The target is the FAD assembly factor SdhE.

Target sequence: MADETELKRLYWHSRRGMLELDVLLVPFVQEVYPGLDAEDQARFRKLLECEDQDMFGWFMQRGEPEDADLRRMVRMILDRVQPD

Starting nanobody, numbered sequentially along the chain: QVQLVESGGGLVQAGGSLRLSCAASGNLYNINIYGWYRQTPGSQRELVATILWRAGKSAGNTNYVDSVKGRFTISGDNAKNTVYLQMSSLKPEDTAVYYCNLLDFDGRRLTVYMYWGQGTQVTVSS

Folding the sequences together gives this model.
């Protein structure tokens, strides 16, 4: 489980200044990340190191990442918000 | 519960124009990202354009995929919760079902909701 200081750092990192990304990343850090296992937490941190333009393309569904870790995280973020 | 209703599709000759509309019904939160997507049979749905608004602002921030830049314009009327896709210089490759998508973000709770419309057919004859 992430500690409070790490969660504050991740929250700040998830605020990219591009609201198209922020609306997906920030809720995920708040509601999902603390409950992820260590492997998925590491995968999410890896995703946050990517460029904004790449994430925009993935989150707006122009394509998927080649990297399996990144692809897992992008799918998890999008699946969470899909209508039932 | 938000519902999205697309309209404005139809049959048009190559080089022609169409204007699609997407009206959102229901209560929206304070940051709204609308997207137009399109899909042909046997293919994945593809992004066309997005527009982002904050509540109370008249100007929206837009993004386009390269294949439609200069031909399509996304715009809207934030007061009416309606977005438009003005399509010009249409090509047979633009033939698809066009879908409206909304990401509705509650900045107080930091919660986001996604909605899709049912789609409107655009057919461009050669």
């Amino acid at each position: 489980m992430a500690d409070e200081t790490e969660l504050k750092r991740l929250y700040w990192h998830s605020r990219r200044g591009m609201l198209e990304l922020d609306v997906l990343l920030v809720p995920f850090v708040q509601e999902v990340y603390p409950g992820l296992d260590a492997e998925d937490q590491a995968r999410f941190r890896k995703l946050l190191e990517c460029e904004d333009q790449d994430m925009f393309g993935w989150f707006m569904q122009r394509g998927e990442p080649e990297d399996a870790d990144l692809r897992r995280m992008v799918r998890m973020i999008l699946d969470r918000v899909q209508p039932d | 519960q938000v519902q999205l209703v697309e309209s404005g599709g139809g049959l048009v000759q190559a080089g022609g124009s169409l204007r699609l509309s997407c009206a959102a019904s229901g209560n929206l939160y304070n940051i709204n990202i609308y997207g137009w997507y399109r899909q042909t049979p046997g293919s994945q749905r593809e992004l066309v354009a997005t527009i982002l608004w904050r509540a109370g602002k008249s100007a929206g921030n837009t993004n386009y995929v390269d294949s439609v830049k200069g031909r399509f314009t996304i715009s809207g009327d934030n007061a009416k919760n309606t977005v438009y896709l003005q399509m010009s210089s249409l090509k047979p490759e633009d033939t698809a079902v066009y879908y409206c998508n909304l990401l509705d973000f509650d900045g107080r709770r930091l919660t986001v909701y996604m909605y899709w419309g049912q789609g409107t057919q655009v057919t461009v004859s050669s």

All structures and effects here were computed from predicted models of the interface, and none was measured.

## Trial 1: I31S, L52K, M114S

These swaps replaced three hydrophobic binder residues. Ile31 in CDR1 lay against the target's Leu19, Leu52 in CDR2 against its Leu19 and Glu20, and Met114 in CDR3 against its Val81, Gln82 and Pro83. The combination was predicted to impair binding severely, and no reliable pose emerged. Two small serines and a charged lysine probably removed too much nonpolar surface at once.

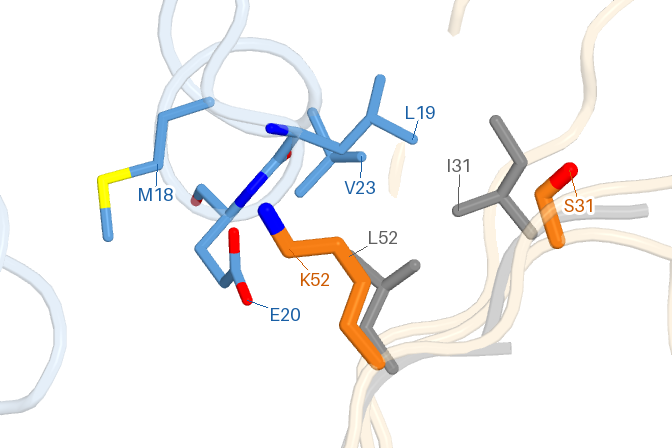
L52K and I31S near target Met18, Leu19, Glu20 and Val23, with the variant laid onto the earlier pose, old side chains gray, new ones orange and target residues blue. Each close-up shows one of several predicted models, with close polar atoms joined by dashes; a bond that most other predictions lack is treated as absent in the text.

## Trial 2: I31V, I33Q, V112A

Besides Ile31 on target Leu19, this trial changed CDR1's Ile33, which touched target Glu20 and Val23, and CDR3's Val112, which touched target Val23, Pro27 and Val81. Predicted binding was greatly impaired. The variant could not be placed with confidence, but two shorter side chains and a polar glutamine plausibly left the helical patch around Leu19 and Val23 poorly covered.

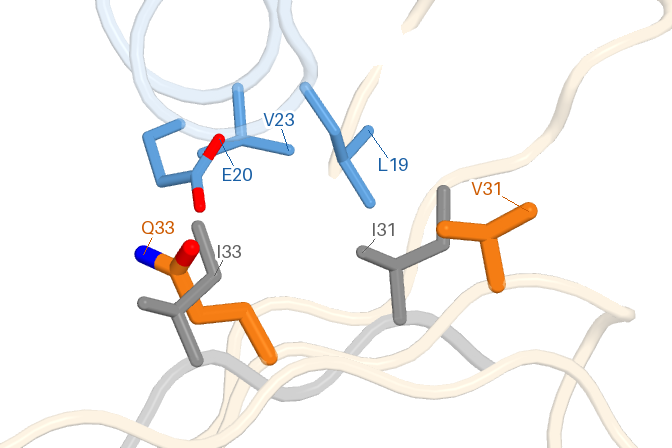
I33Q and I31V beside target Leu19, Glu20 and Val23.

## Trial 3: R54V, M114F

Arg54 in CDR2 rested on the target's Leu19, and the binder's Met114 on the C-terminal tail from Val81 to Pro83. Swapping both was predicted to impair binding sharply and left the pose uncertain. Both replacements were hydrophobic, so shape may have been the problem: valine lacks arginine's reach, and phenylalanine lacks methionine's flexibility.

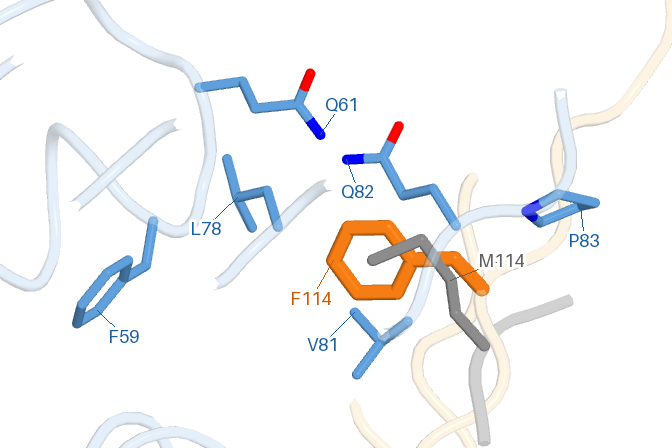
M114F among target Phe59, Gln61, Leu78, Val81, Gln82 and Pro83.

## Trial 4: V112M, Y115H

In CDR3, Val112 sat between the target's Val23, Pro27 and Val81, while Tyr115 only grazed its Pro83. The prediction was a large impairment of binding, with no dependable pose. I suspect that methionine was too long for the space valine filled, although the histidine could also have contributed.

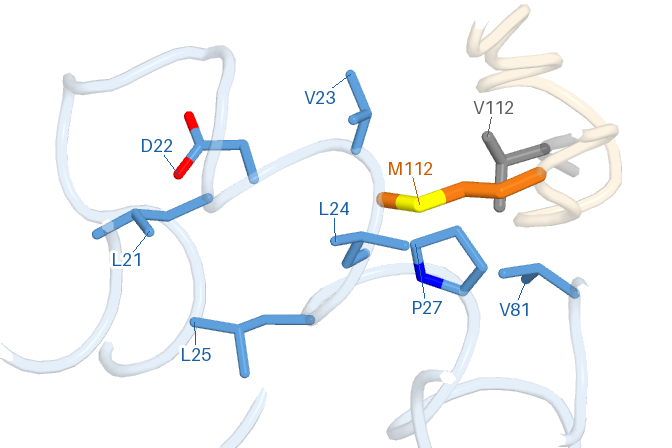
V112M near target Val23, Leu24, Pro27 and Val81, with the variant laid onto the earlier pose.

## Trial 5: L103F, V112Y

Aromatic rings replaced two CDR3 residues, Leu103, which touched target Leu24, and Val112, between the target's helix and tail. This pair was predicted to impair binding heavily. No convincing complex formed in the model, perhaps because two rigid rings crowded a surface that had accommodated smaller aliphatic side chains.

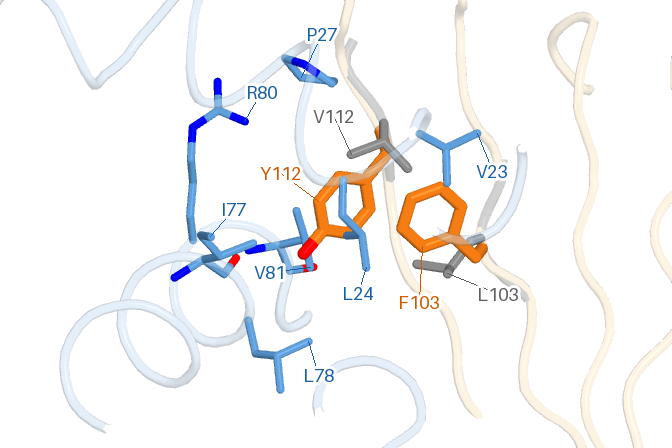
V112Y and L103F near target Val23, Leu24, Pro27 and Val81, with the variant laid onto the earlier pose.

## Trial 6: I33K, L52Y

The binder's Ile33 and Leu52 both contacted target Glu20, the former also reaching Val23 and the latter Leu19. Binding was predicted to be badly impaired, again without a trustworthy pose. Lysine could in principle pair with Glu20, but the loss of compact hydrophobic packing, or the bulk of tyrosine, may have outweighed any attraction. The starting design was still the baseline.

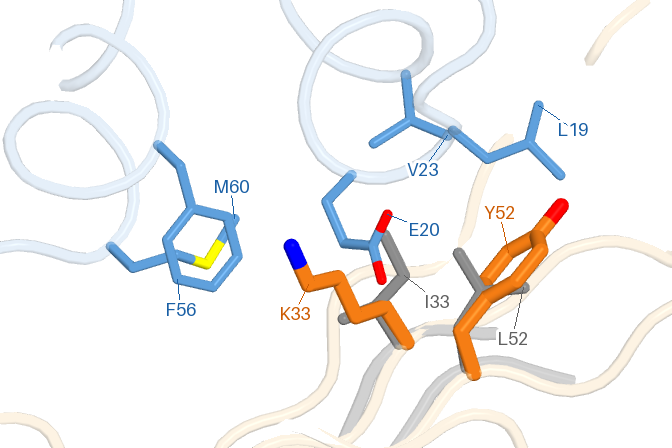
I33K and L52Y near target Leu19, Glu20, Val23, Phe56 and Met60, with the variant laid onto the earlier pose.

## Trial 7: N30D, F105Y

Asn30 in CDR1 had no stable contact with the target, whereas Phe105 in CDR3 lay on its Val23 and Pro27. Together the swaps were predicted to improve binding, and both entered the baseline. Tyr105 kept the same partners, as expected for a ring that gained only a hydroxyl, and Asp30 made no lasting contact. The contacts therefore did not explain the gain.

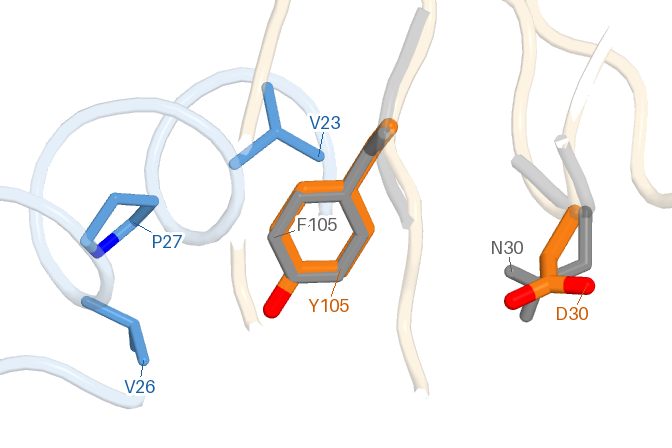
F105Y and N30D, shown with target Val23, Val26 and Pro27.

## Trial 8: L52P, Y115T

Leu52 in CDR2 covered target Leu19 and Glu20, and Tyr115 in CDR3 had no persistent partner in this baseline. The pair was predicted to improve binding and was carried forward.

The pose shifted. Pro52 touched Leu19 alone, Thr115 brushed the target's terminal Asp84, and the binder's framework Val2 gained a backbone hydrogen bond to Asp84. In CDR1, Ile31 picked up target Val23, while Ile33 traded Val23 for Leu19. The binder's Leu110 lost its packing on target Val26, as did Met114 on Gln82. The smaller side chains may have let the nanobody settle into a better fit, but neither swap could be credited alone.

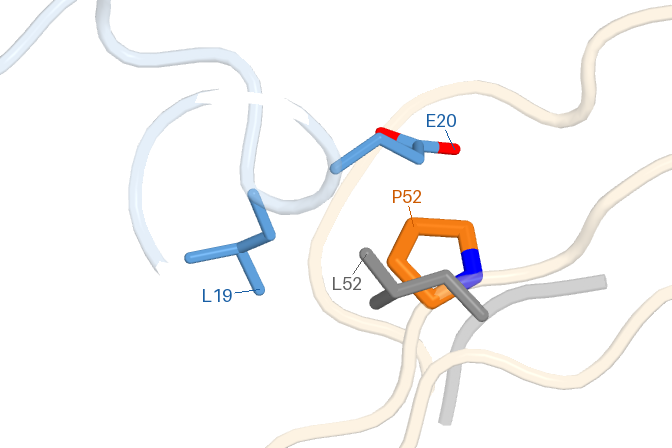
L52P beside target Leu19 and Glu20.

## Trial 9: L103S, L110V, M114Q

In the new baseline, CDR3's Leu103 touched target Met60, and Leu110 touched target Gln30 and Glu31. The binder's Met114 lay on Val81 and made backbone-to-backbone hydrogen bonds with Gln82 and Asp84 in the target's tail. The three swaps were predicted to impair binding drastically.

Ser103 and Gln114 held no steady contacts, and Val110 only skimmed target Pro27, Glu31, Arg80 and Val81. The binder's Thr111 and Val112 also let go of Gln82, and Val2 of Asp84. Hydrophobic side chains probably help hold CDR3 where its backbone can pair with the tail.

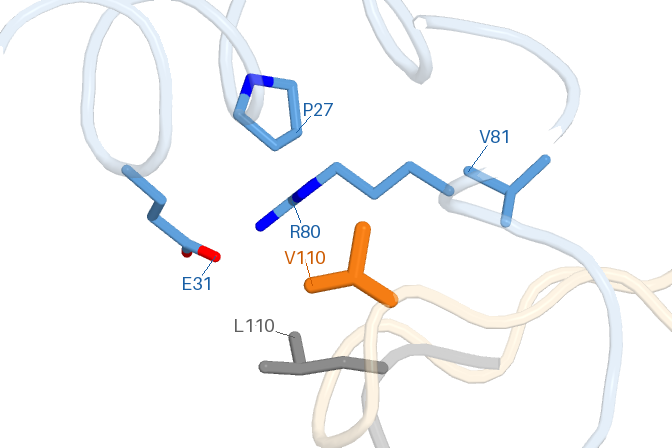
L110V near target Pro27, Glu31, Arg80 and Val81, with the old binder laid onto the new pose.

## Trial 10: T50F, Y105F, V112L

Thr50 in CDR2 hydrogen-bonded to target Glu20, and the binder's Tyr105 lay on target Val23 and Pro27. Its Val112 touched Val81 and paired backbones with Gln82 in the tail. A steep impairment of binding was predicted, and no credible pose remained. Phenylalanine at 50 could not supply threonine's hydrogen bond, and leucine may have fitted poorly at 112. Either seemed a likelier cause than restoring the original Phe105.

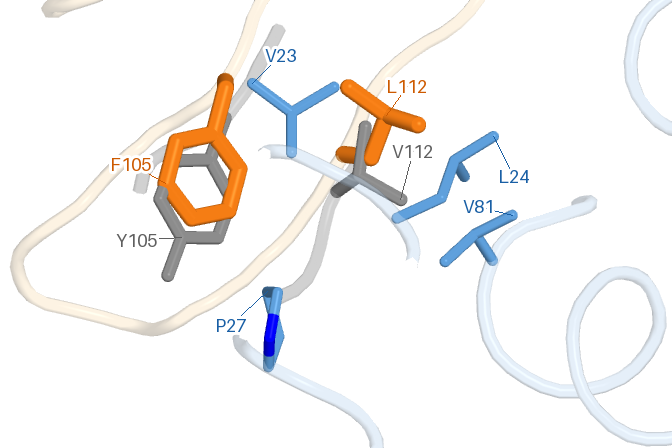
V112L and Y105F near target Val23, Leu24, Pro27 and Val81.

## Trial 11: L103M, R108G

Leu103 in CDR3 contacted target Met60, while Arg108 in the same loop had no regular partner. Predicted binding was essentially unchanged, so the baseline stood. Met103 reached target Leu24 as well as Met60, and Gly108 stayed clear of the target. The flexible methionine apparently suited this hydrophobic spot, though the extra contact brought no net gain.

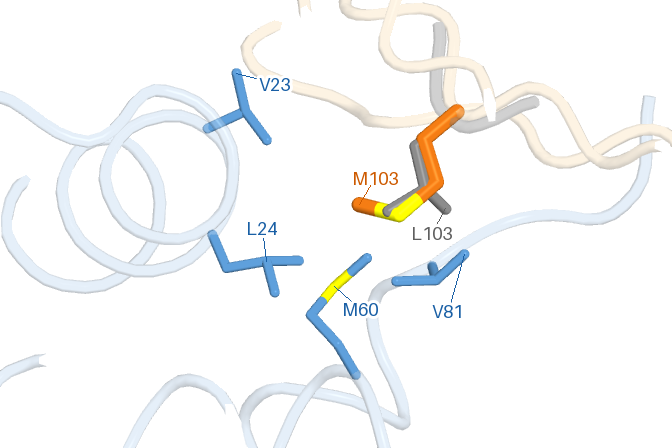
L103M among target Val23, Leu24, Met60 and Val81.

## Trial 12: L103M, D106N

The same swap of Leu103, on target Met60, was paired with one at CDR3's Asp106, which had no stable target contact. These were predicted to leave binding about where it was, and neither was kept. Met103 again bridged Leu24 and Met60, the binder's Ile33 regained target Val23, and Asn106 found no partner. Removing this charge seemed to matter little.

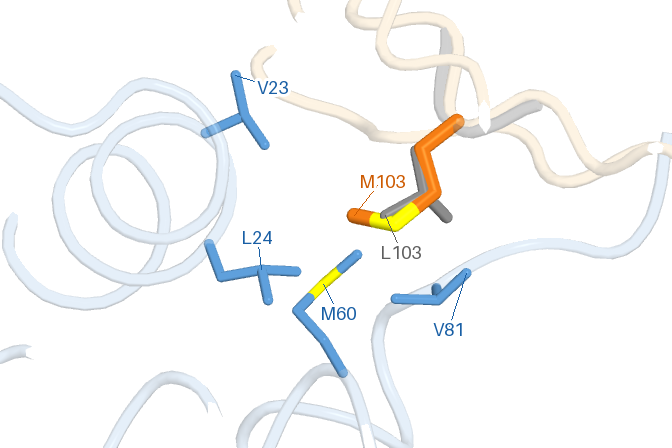
L103M with target Val23, Leu24, Met60 and Val81.

## Trial 13: I31E, L103I

Ile31 in CDR1 spanned target Leu19 and Val23, and Leu103 in CDR3 met target Met60. The model predicted no real change in binding, and the baseline was retained.

The binder's Glu31 kept only Leu19, presumably through its nonpolar stem, and Ile103 kept Met60. Its Ile33 gained target Val23 and its Val112 gained Leu24. That packing may have offset the loss of two hydrogen bonds, from binder Thr50 to Glu20 and from Val2 to Asp84.

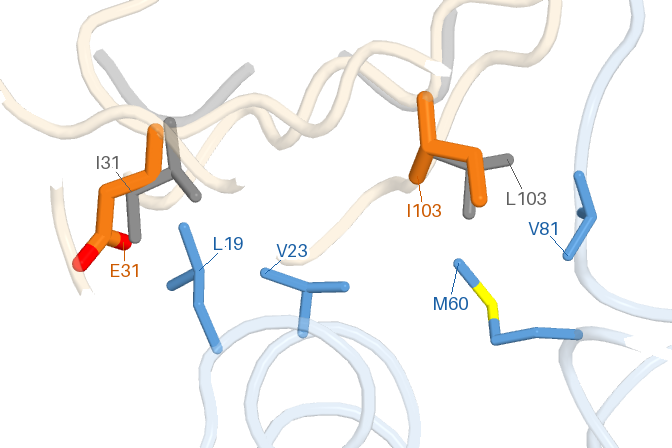
I31E and L103I near target Leu19, Val23, Met60 and Val81.

## Trial 14: Y105F, L110R

In CDR3, Tyr105 covered target Val23 and Pro27, and Leu110 lay on target Gln30 and Glu31. The effect on binding was predicted to be neutral, so neither swap was adopted. Phe105 kept both contacts, suggesting that the ring did the packing. Arg110 added a hydrogen bond to Gln30 and a salt bridge with Glu31, but such bonds often do little more than repay the cost of displacing water.

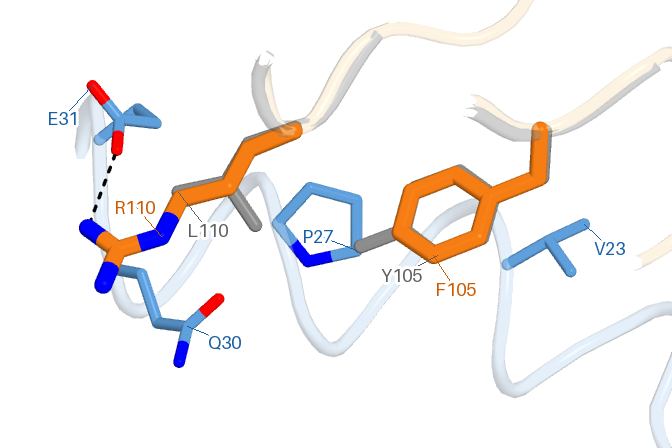
L110R and Y105F beside target Val23, Pro27, Gln30 and Glu31.

## Trial 15: L110F, Y113F

Leu110, on target Gln30 and Glu31, was swapped along with CDR3's Tyr113, which lay on target Gln82 and Asp84. Binding was predicted to stay much the same, and the baseline held.

Phe110 spread over target Tyr11, Val26, Pro27 and Gln30, while Phe113 lost steady contact. The binder's Leu103 gained target Val23 and Leu24, and Ile33 took over Val23 from Ile31, but the Thr50 and Val2 hydrogen bonds disappeared. Gains and losses plausibly cancelled.

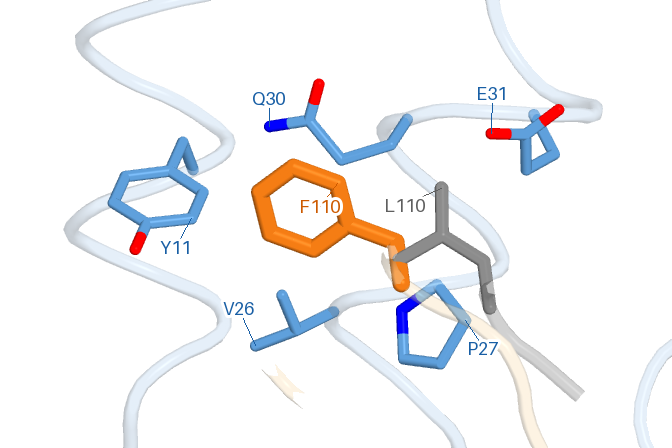
L110F among target Tyr11, Val26, Pro27, Gln30 and Glu31.

## Trial 16: L103M, D106N, G107E

Of these three CDR3 residues, only Leu103 had a steady target contact, with Met60. The set was predicted to improve binding and became the baseline.

Met103 touched target Leu24 and Met60, and the binder's Ile33 regained Val23, just as in trial 12. That trial lacked only G107E, so the glutamate made the difference in this background. Yet neither it nor Asn106 held a target contact. Replacing glycine may have stiffened the loop, although the contacts could not show this.

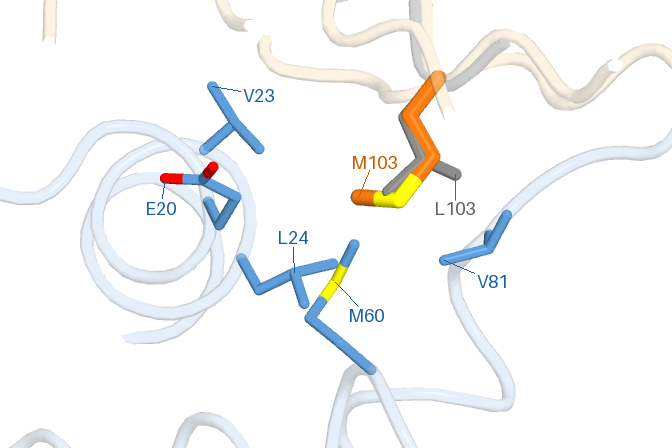
L103M near target Glu20, Val23, Leu24, Met60 and Val81.

## Trial 17: A59V, L110D, Y113R

Ala59 in CDR2 just reached target Leu19. In CDR3, Leu110 now lay on target Pro27 and Glu31, and Tyr113 on Gln82. These swaps were predicted to impair binding greatly and were dropped.

Val59 remained marginal, Asp110 touched target Val26 and hydrogen-bonded to Gln30, and Arg113 had no lasting contact. The binder's Met103, Val112 and Met114 each gained packing, but Ile31 left target Val23 and the Thr50 and Val2 hydrogen bonds broke. Trial 15 had absorbed those same losses, so repulsion between Asp110 and target Glu31, or the loss of the ring at 113, seemed likelier causes.

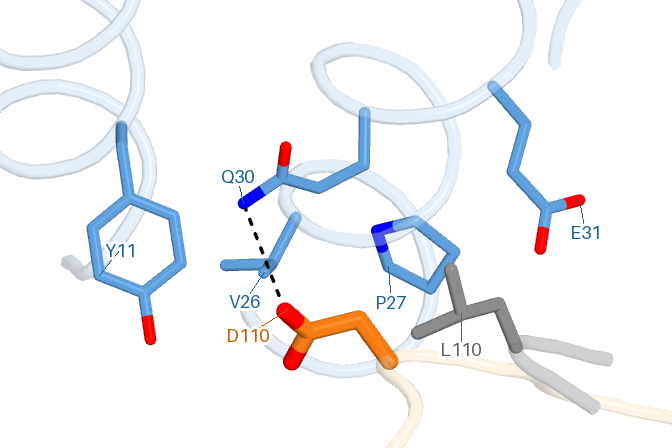
L110D among target Tyr11, Val26, Pro27, Gln30 and Glu31.

## The best design and what SdhE wants

The best design came from trial 16 and carried N30D, L52P, L103M, F105Y, D106N, G107E and Y115T. It had a confidently modelled interface and was predicted to bind far better than the start.

Final sequence: QVQLVESGGGLVQAGGSLRLSCAASGNLYDINIYGWYRQTPGSQRELVATIPWRAGKSAGNTNYVDSVKGRFTISGDNAKNTVYLQMSSLKPEDTAVYYCNLMDYNERRLTVYMTWGQGTQVTVSS

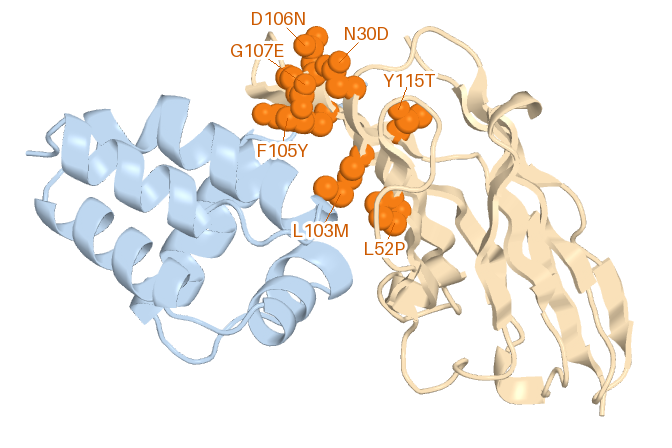
The whole final complex, with the target pale blue, the binder pale orange and side chains that differ from the start as orange spheres.

The predictions favored hydrophobic cover for the target's helical Leu19, Val23, Leu24, Pro27 and Met60. The binder supplied it with Ile31, Ile33, Pro52, an aliphatic residue at 103 and an aromatic ring at 105. Its Thr50 and Asn63 hydrogen-bonded to target Glu20, while framework Tyr37 and Leu47 held the region around Met60.

They also favored pairing the CDR3 backbone with the target's tail at Gln82 and Asp84, with the binder's Val112 and Met114 resting on Val81 and Thr115 hydrogen-bonding to Asp84. Binder position 110 tolerated leucine, arginine or phenylalanine, and glutamate was preferred to glycine at 107.

The changes to avoid were any replacement of the binder's Val112 or Met114, polar residues at 33 or 103, and valine or aspartate at 110. Each appeared only in variants predicted to bind far worse, though always alongside other swaps, so individual blame remained an inference.